The surface this binder covered is a stretch of β-strands with several exposed aromatic side chains, bordered by loops that carry arginines and small polar residues. It belongs to the large subunit of exodeoxyribonuclease VII from Lactobacillales, and the sequence used may be just one domain of that protein.

Target sequence: MEYLTVSALTKYIKRKFDADPYLEKVFLTGEISNFRLRPNHQYFSIKDDQAKISAVMFKNAFRKLNFQPEEGMKVMVVGRISIYETTGNYQIYIDQMEPDGIGALYQAYEQLKKNVRK

Starting design, a 73-residue minibinder: GKPKMSKKDAKKIVKKRFKKEKAKKKKKGKMSEEDAEEFIDDLADAYADMSAGDDEEENLSFVDQVIDAALDQ

The two are predicted to dock like this:
Amino acid sequence: MEYLTVSALTKYIKRKFDADPYLEKVFLTGEISNFRLRPNHQYFSIKDDQAKISAVMFKNAFRKLNFQPEEGMKVMVVGRISIYETTGNYQIYIDQMEPDGIGALYQAYEQLKKNVRK
Amino acid sequence: GKPKMSKKDAKKIVKKRFKKEKAKKKKKGKMSEEDAEEFIDDLADAYADMSAGDDEEENLSFVDQVIDAALDQ
């Protein structure tokens, strides 16, 4: 029985990720974590009670949002999973994001309050 | 806790990692010099914030991965 090198294994795993159509366009719900608003690109996490995934939103996608993401906000995101074969880390690169559940209702309420004039 | 790295020091590191990742690409990059400088500056700010933590290897891995993805844009 022959043994694989580390790089052979990581290259094989990356091919599996890259060939999987489910990972090319993932629909994910979770809570925004480690979020600090930056001028262009956003780097944060999406989590639930069991797991956390690192997330990146490049400026072109971020500029399309019609709400401001916040720490602790529940969201629905669409993105792609990519693995970096050198270190075996993976991230979701987010193309779309919307508030989810009570977060969505709260955002709608807050926006309505801002638009009301006295 | 551990003080975070200065933006200047973080930018030196990120610029070095950017050049290294770019050299791995066989084709010429599509990113202009101006877009590259903006990207390096933004990522350096994020890396400086992370540097207050203890996990330097994980932070550098994150930097490298983001650079790789950006060069593929």
């Amino acid at each position: 029985m022959e043994y694989l090198t580390v790089s052979a294994l990581t290259k094989y795993i990356k091919r599996k990720f890259d060939a999987d159509p489910y990972l090319e366009k993932v629909f994910l719900t979770g809570e925004i974590s480690n979020f600090r608003l930056r001028p262009n690109h956003q780097y944060f996490s999406i989590k639930d009670d069991q797991a956390k995934i690192s997330a990146v939103m490049f400026k072109n996608a971020f500029r399309k949002l019609n709400f401001q993401p916040e720490e602790g906000m529940k969201v629905m995101v669409v993105g792609r999973i990519s693995i970096y074969e050198t270190t075996g880390n993976y991230q979701i690169y987010i193309d779309q994001m919307e508030p989810d559940g009570i977060g969505a209702l709260y955002q709608a309420y807050e926006q309505l309050k801002k638009n009301v004039r006295k | 806790g551990k003080p975070k790295m200065s933006k200047k020091d973080a930018k030196k590191i990120v610029k070095k990692r950017f050049k290294k990742e770019k050299a791995k690409k066989k084709k010429k990059g599509k990113m202009s010099e101006e877009d590259a400088e903006e990207f390096i500056d933004d990522l350096a700010d994020a890396y400086a914030d992370m540097s207050a933590g203890d996990d330097e290897e994980e932070n550098l891995s994150f930097v490298d991965q983001v650079i790789d993805a950006a060069l593929d844009q």

All structures and outcomes here were predicted by computation, not measured, and real binding may differ.

At the start, the binder's second helix presented acidic side chains to the target's R36, R38 and K59. Its third helix lay across the strands, touching target Y43, F58, Y84, Q91 and Y93, while its first helix reached target Y84. Each round made one or two substitutions in the current lead, the best design up to that point.

## Round 1: D42->Y and F62->W

For D42->Y with F62->W, the predicted binding verdict was unfavorable. Binder D42 had hydrogen-bonded to target N40 and rested against H41, while binder F62 lay on target Y43 and Q91. The variant could not be placed on the target with confidence. Both new side chains were larger, so crowding was a plausible cause, and the starting design stayed in the lead.

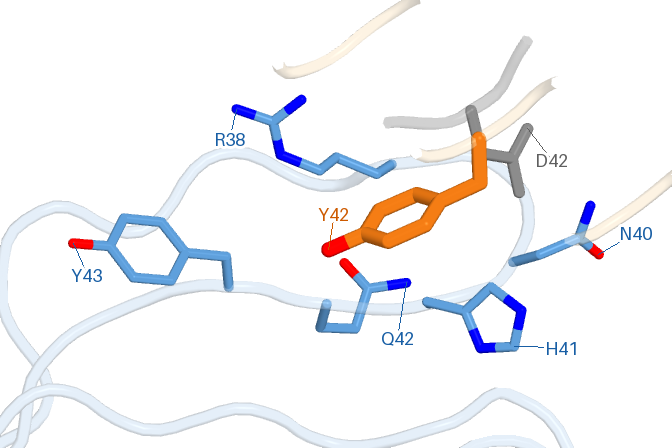
D42->Y, with the old side chain in gray, the new one in orange and target residues including N40, H41 and Y43 in blue. Throughout, dashed lines are the polar contacts of just the one model drawn; the description keeps to bonds found in a majority of the models.

## Round 2: L43->P and Q65->H

Against the current lead, L43->P with Q65->H was predicted to make a poorer binder. Binder L43 had touched target Y43, and binder Q65 had hydrogen-bonded to the backbone of target S82 and N89. No reliable pose emerged. Proline lacks the backbone NH that a helix needs, making it the natural suspect in helix 2, though the pair left that unproven.

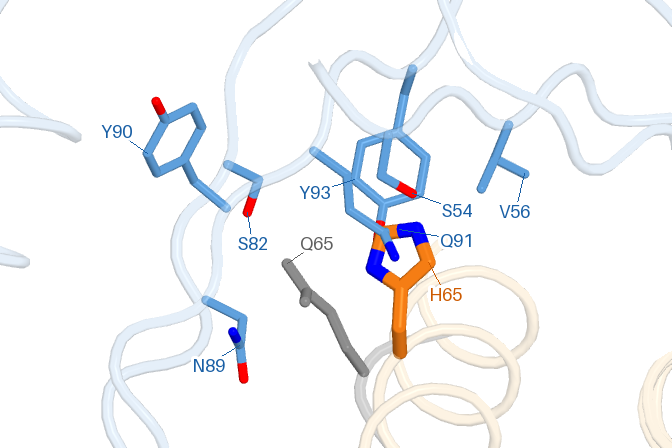
Q65->H laid onto the earlier design's pose, near target S82, N89, Q91 and Y93.

## Round 3: S61->A and Q65->H

After S61->A and Q65->H, the binder was expected to bind more tightly, and this became the current lead. In helix 3, A61 gave up serine's hydrogen bonds to target T87 and N89, but still touched T87 and bonded to N89 through its backbone. H65 spread over the target's strands, hydrogen-bonding to S82, N89 and Y93 and also touching I83, Y84, Y90 and Q91.

A flat ring with polar nitrogens plausibly suited this mix of aromatic and polar residues, although either substitution could have supplied the gain.

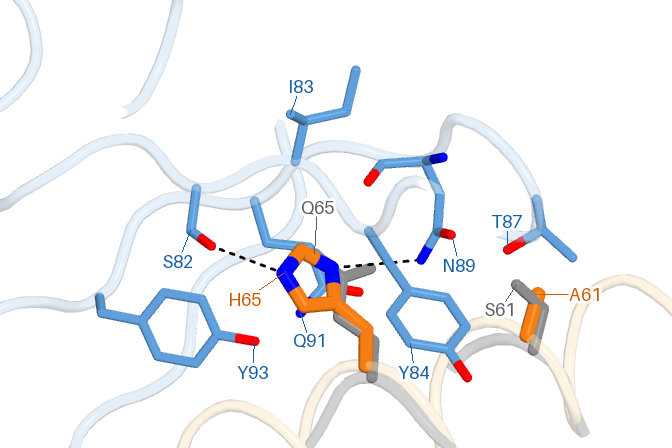
Q65->H and S61->A with target S82, Y84, T87, N89 and Y93.

## Round 4: A69->Y

Engineered into the current lead, A69->Y tightened predicted binding and was carried forward. Alanine, late in helix 3, had touched target F58 and Y93. Tyrosine kept both and extended to target S82, probably covering an aromatic patch that a methyl group left partly bare. The gain came even though binder H65 lost its hydrogen bonds to target N89.

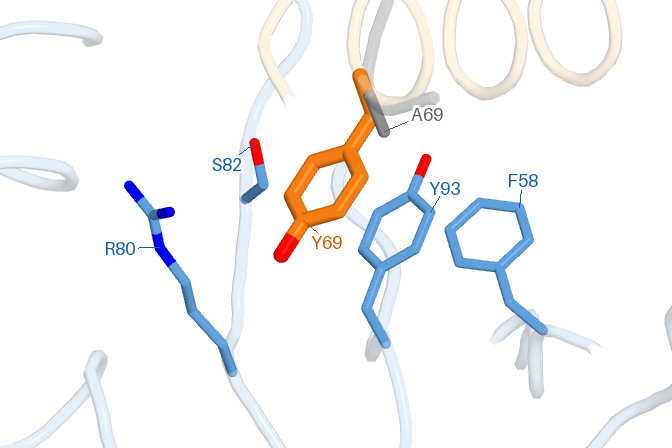
A69->Y beside target F58, R80, S82 and Y93.

## Round 5: F62->W and D68->M

In the modelled complex, F62->W with D68->M was a strongly affinity-reducing change. Binder F62 had by now been nestled among target Y43, S54, V56 and Q91. Tryptophan kept Y43 and hydrogen-bonded to Q91, but lost S54 and V56. M68 touched target Y84 just as aspartate had. The contacts pointed toward an ill-fitting indole, without clearing the methionine.

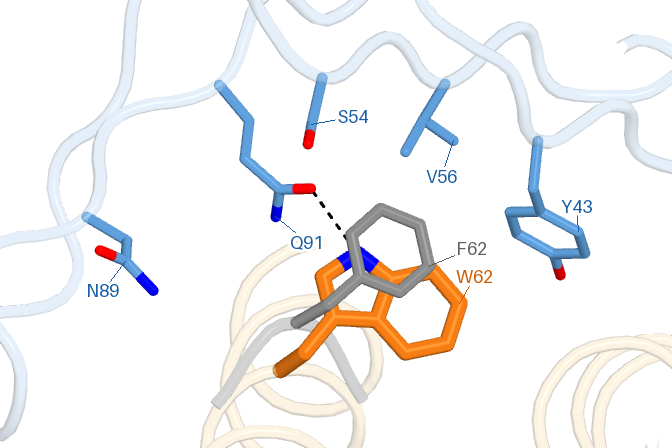
F62->W among target Y43, S54, V56 and Q91.

## Round 6: D42->K and F62->Y

The computed verdict on D42->K with F62->Y was strongly unfavorable. Binder D42 had bonded to the backbone of target H41, and F62 had occupied its site on the strands, but the variant had no trustworthy placement. Lysine may have been unwelcome near the target's arginine-bearing loop, or tyrosine's hydroxyl may have lacked room.

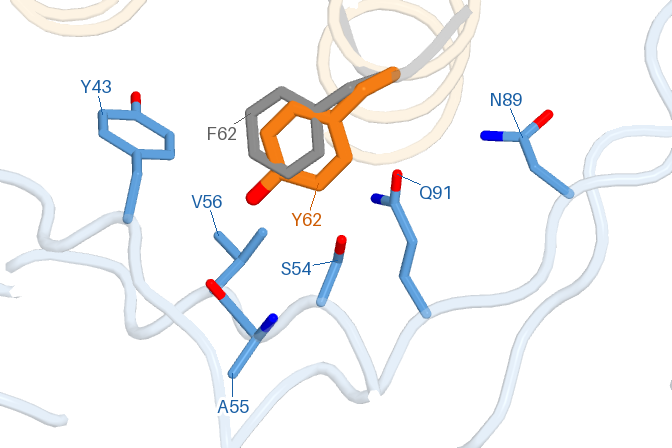
F62->Y laid onto the earlier design's pose, with target Y43, S54, V56 and Q91.

## Round 7: K24->Y and F62->L

With K24->Y and F62->L, the binder was expected to bind far more loosely. K24, in helix 1, had hydrogen-bonded to target Y84, whereas tyrosine found no lasting partner. L62 only grazed target Q91 and let go of Y43, S54 and V56. Leucine is hydrophobic, but it apparently lacked the reach and flat face of phenylalanine. Both losses could have contributed.

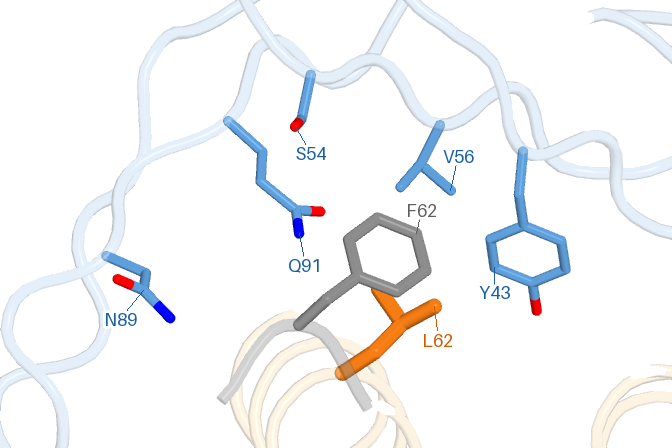
F62->L facing target Y43, S54, V56 and Q91.

## Round 8: E38->Y and L43->D

Built into the current lead, E38->Y and L43->D greatly loosened predicted binding. In helix 2, E38 had formed a salt bridge with target K59 and touched N40, while L43 leaned on target Y43. The new pose was too uncertain to read. Putting a carboxylate where leucine met an aromatic ring seemed costly, since charged groups resist losing their water, but that substitution was not tested alone.

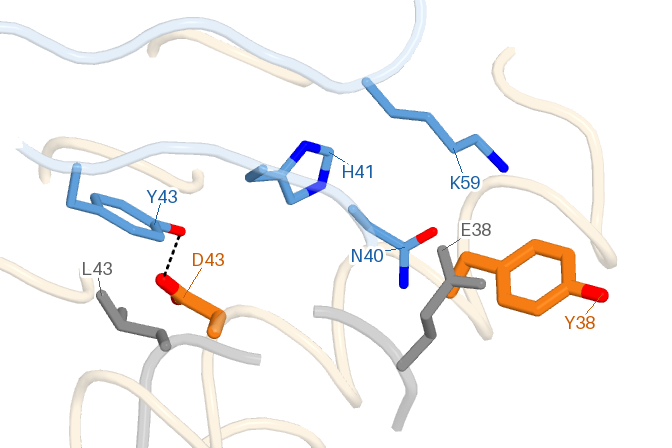
E38->Y and L43->D with target N40, H41, Y43 and K59.

## Round 9: A46->E and D64->N

A46->E with D64->N was predicted to leave a poorer binder. A46, in helix 2, had sat against target R38 and Y43. Glutamate kept Y43 and formed salt bridges with target R36 and R38, but the binder's neighbouring D45 lost its own bridges to both. The added acid seemed merely to compete for partners already taken. N64 retained aspartate's contact with target Y84, and its share in the result was unknown.

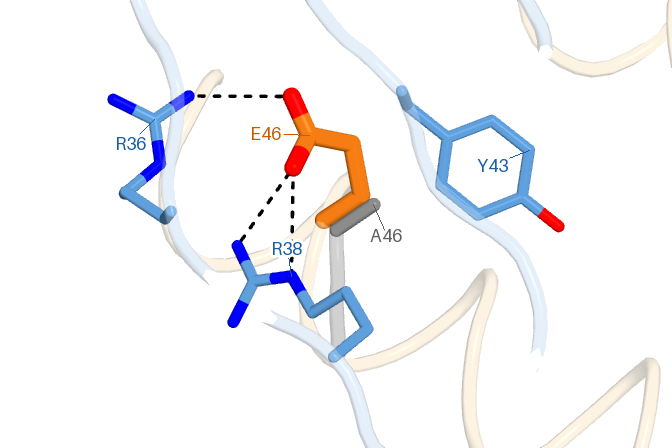
A46->E near target R36, R38 and Y43.

## Round 10: H65->I

H65->I reduced computed affinity sharply. Histidine had touched a broad patch of the strands and hydrogen-bonded to target Y93 and the backbone of S82. With isoleucine, no dependable pose was found. This single substitution showed how much the position mattered, probably because a branched hydrocarbon offered neither a flat face nor side-chain hydrogen bonds.

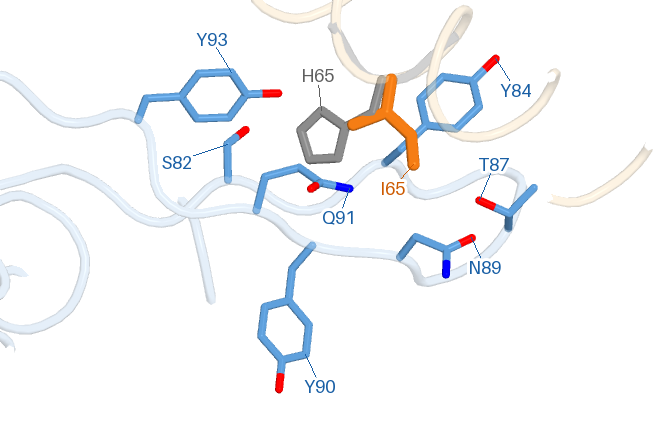
H65->I with target S82, Y84, N89, Q91 and Y93.

## Round 11: A46->N

For A46->N, the predicted verdict was neutral, and the current lead stood. Asparagine kept alanine's contacts with target R38 and Y43 and added a hydrogen bond to R38. Meanwhile, binder D45 lost its bridge to target R36 and binder V66 left target Y43, which may have cancelled the benefit.

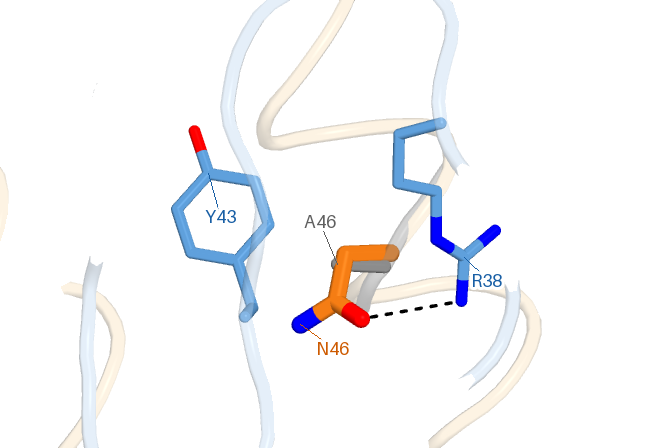
A46->N beside target R38 and Y43.

## Round 12: D49->E and A61->F

Compared with the current lead, D49->E with A61->F was modelled as a weaker binder. E49, in helix 2, preserved the salt bridges to target R36 and R38. F61 still touched target T87 but lost the backbone hydrogen bond to N89, and binder D42 lost its bond to target H41. A bulky ring may have sat awkwardly against the T87 loop, though the longer acid could also have played a part.

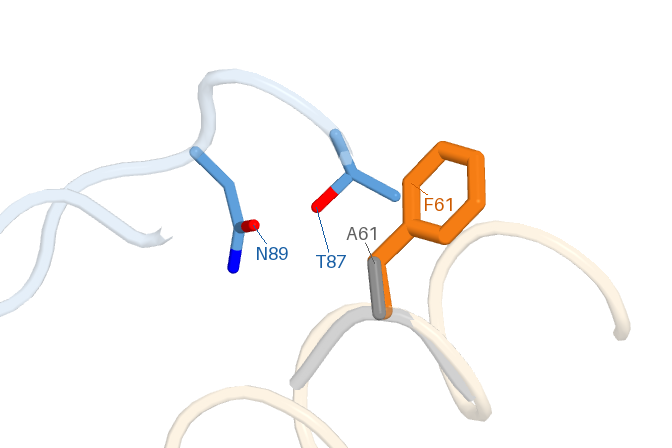
A61->F next to target T87 and N89.

## Round 13: V66->L

After V66->L, much looser binding was predicted. Valine, in helix 3, had touched target Y43 and F58, and leucine kept both while adding V56. Next door, binder H65 lost its backbone hydrogen bond to target Y93. The contacts hardly explained so large a drop, but the longer side chain may have propped the helix away from the strands.

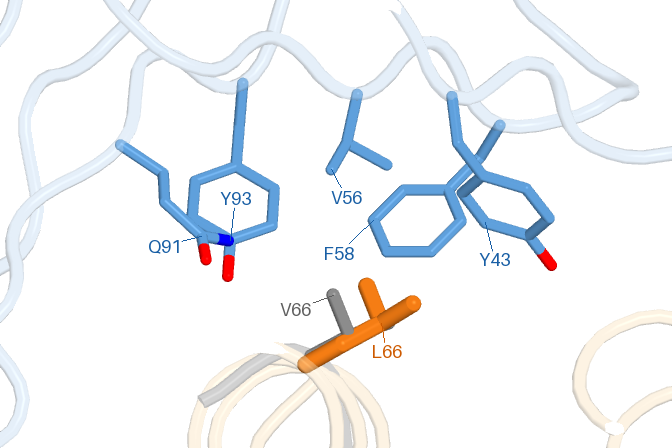
V66->L among target Y43, V56, F58 and Y93.

## Round 14: E38->R

Introduced into the current lead, E38->R preserved predicted binding and was not adopted. Glutamate's salt bridge with target K59 and its contact with target N40 gave way to two positive charges close together. That this cost so little suggested a dispensable bridge, perhaps one screened by water.

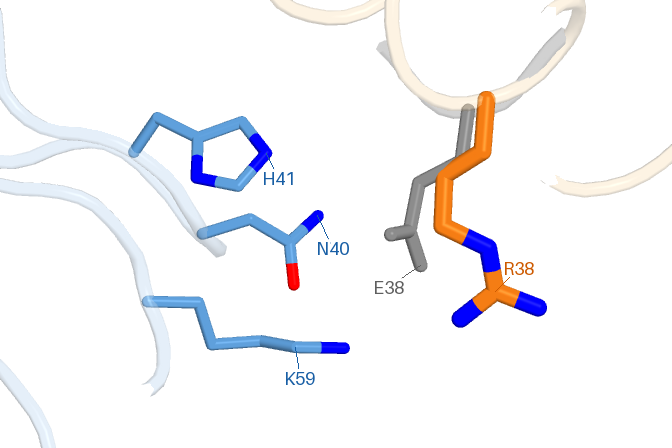
E38->R near target N40, H41 and K59.

## Round 15: F62->L

On its own, F62->L lowered the modelled affinity. Where phenylalanine had rested on target Y43, S54, V56 and Q91, leucine merely brushed S54, N89 and Q91. This isolated a cost for replacing the ring, and the steeper fall in round 7 hinted that K24->Y had added harm there.

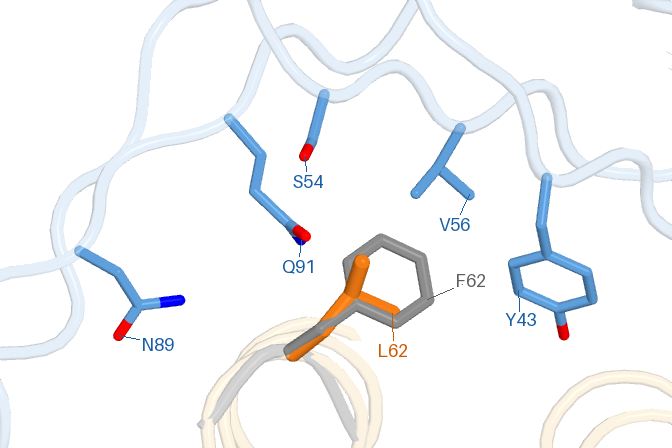
F62->L with target Y43, S54, V56, N89 and Q91.

## Round 16: K24->E and A46->G

The predicted verdict on K24->E with A46->G was heavily unfavorable. E24 lost lysine's hydrogen bond to target Y84 and made no stable contact, while G46 scarcely reached target R38 and Y43, where alanine had rested. Glycine also tends to destabilize helices, so there were plausible penalties at both positions.

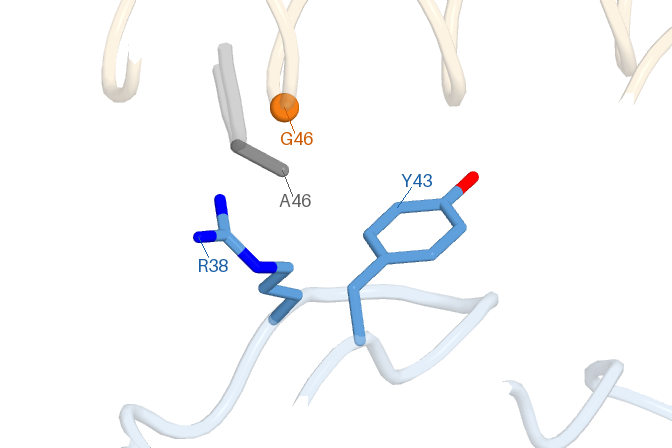
A46->G opposite target R38 and Y43.

## Round 17: F39->L and V66->T

F39->L with V66->T was predicted to make a better binder, and both joined the current lead. Binder position 39, in helix 2, only skimmed target H41, Y43 and F58 before and after. T66 kept target F58, exchanged Y43 for V56 and gained a hydrogen bond to Q91.

Threonine is about the size of valine, so it could offer a hydroxyl without the bulk that leucine brought in round 13. That was the more visible explanation, but F39->L may have helped too.

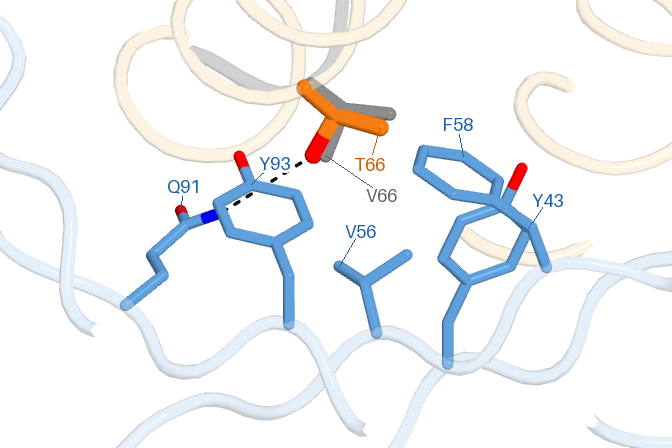
V66->T among target Y43, V56, F58 and Q91.

## Round 18: E21->H and A46->N

After E21->H and A46->N, the binder was expected to bind as before, and neither was kept. H21, in helix 1, still touched target Y84, but the hydrogen bonds to that tyrosine from binder positions 21 and 24 both disappeared. N46 kept alanine's contact with target Y43 and added a hydrogen bond to R38, so gains and losses may have balanced.

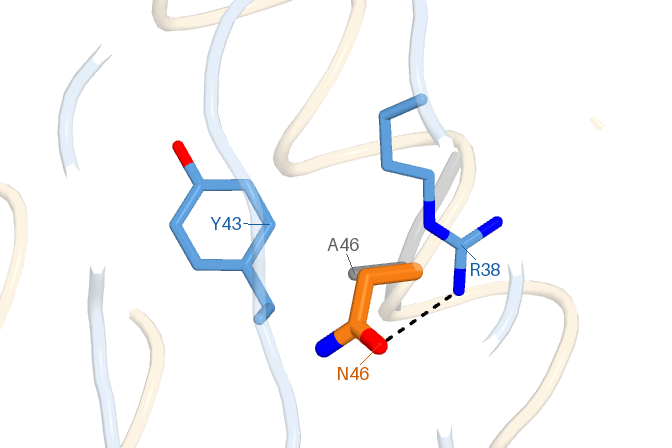
A46->N with target R38 and Y43.

## Round 19: A46->N

Placed alone in the current lead, A46->N left predicted binding about the same, so alanine stayed. Asparagine again touched target Y43 and bonded to R38. As in round 11, an extra hydrogen bond brought no clear advantage, perhaps because it only replaced bonds to water.

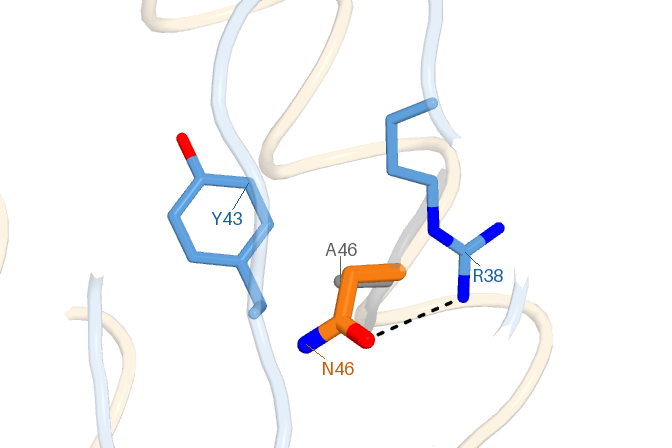
A46->N alongside target R38 and Y43.

## The resulting design

The best design was the one from round 17, carrying F39->L, S61->A, Q65->H, V66->T and A69->Y. It was predicted to bind far better than the start, with a confidently modelled interface.

Final sequence: GKPKMSKKDAKKIVKKRFKKEKAKKKKKGKMSEEDAEELIDDLADAYADMSAGDDEEENLAFVDHTIDYALDQ

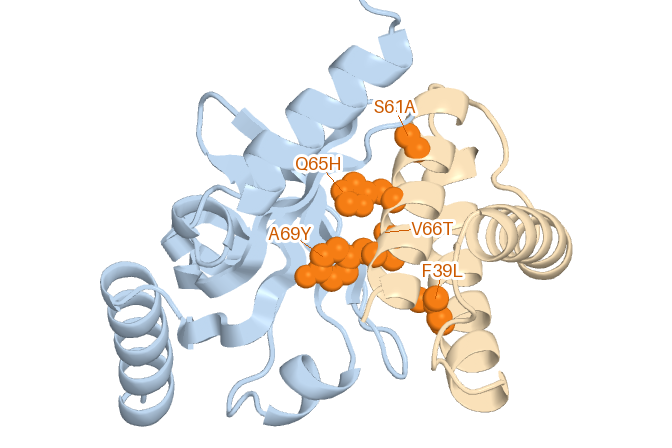
The whole final complex, with the target in pale blue, the binder in pale orange and side chains that differ from the start as orange spheres.

## What this target wants

The predictions favored a third helix fitted closely to the target's strands. That meant phenylalanine at binder position 62 against target Y43, S54, V56 and Q91, histidine at 65 between target S82 and Y93, and tyrosine at 69 over target F58 and Y93. Compact residues suited the positions beside these rings, alanine at 61 and threonine at 66, though each arrived as half of a pair.

In helix 2, the favored design kept D45 and D49 opposite target R36 and R38, D42 against target N40 and H41, and L43 on target Y43. Binder position 46 accepted alanine or asparagine, and 38 tolerated a charge reversal. In helix 1, K24 appeared worth keeping, on the evidence of paired substitutions only.

The clearest things to avoid were leucine at binder position 62 or 66 and isoleucine at 65, each of which weakened predicted binding by itself. Paired substitutions also cautioned against larger rings at 62, bulk at 61, tyrosine or lysine at 42, proline or aspartate at 43, and glycine or another acid at 46. Overall, the predictions favored side chains of well-matched size and shape over those that simply added contacts.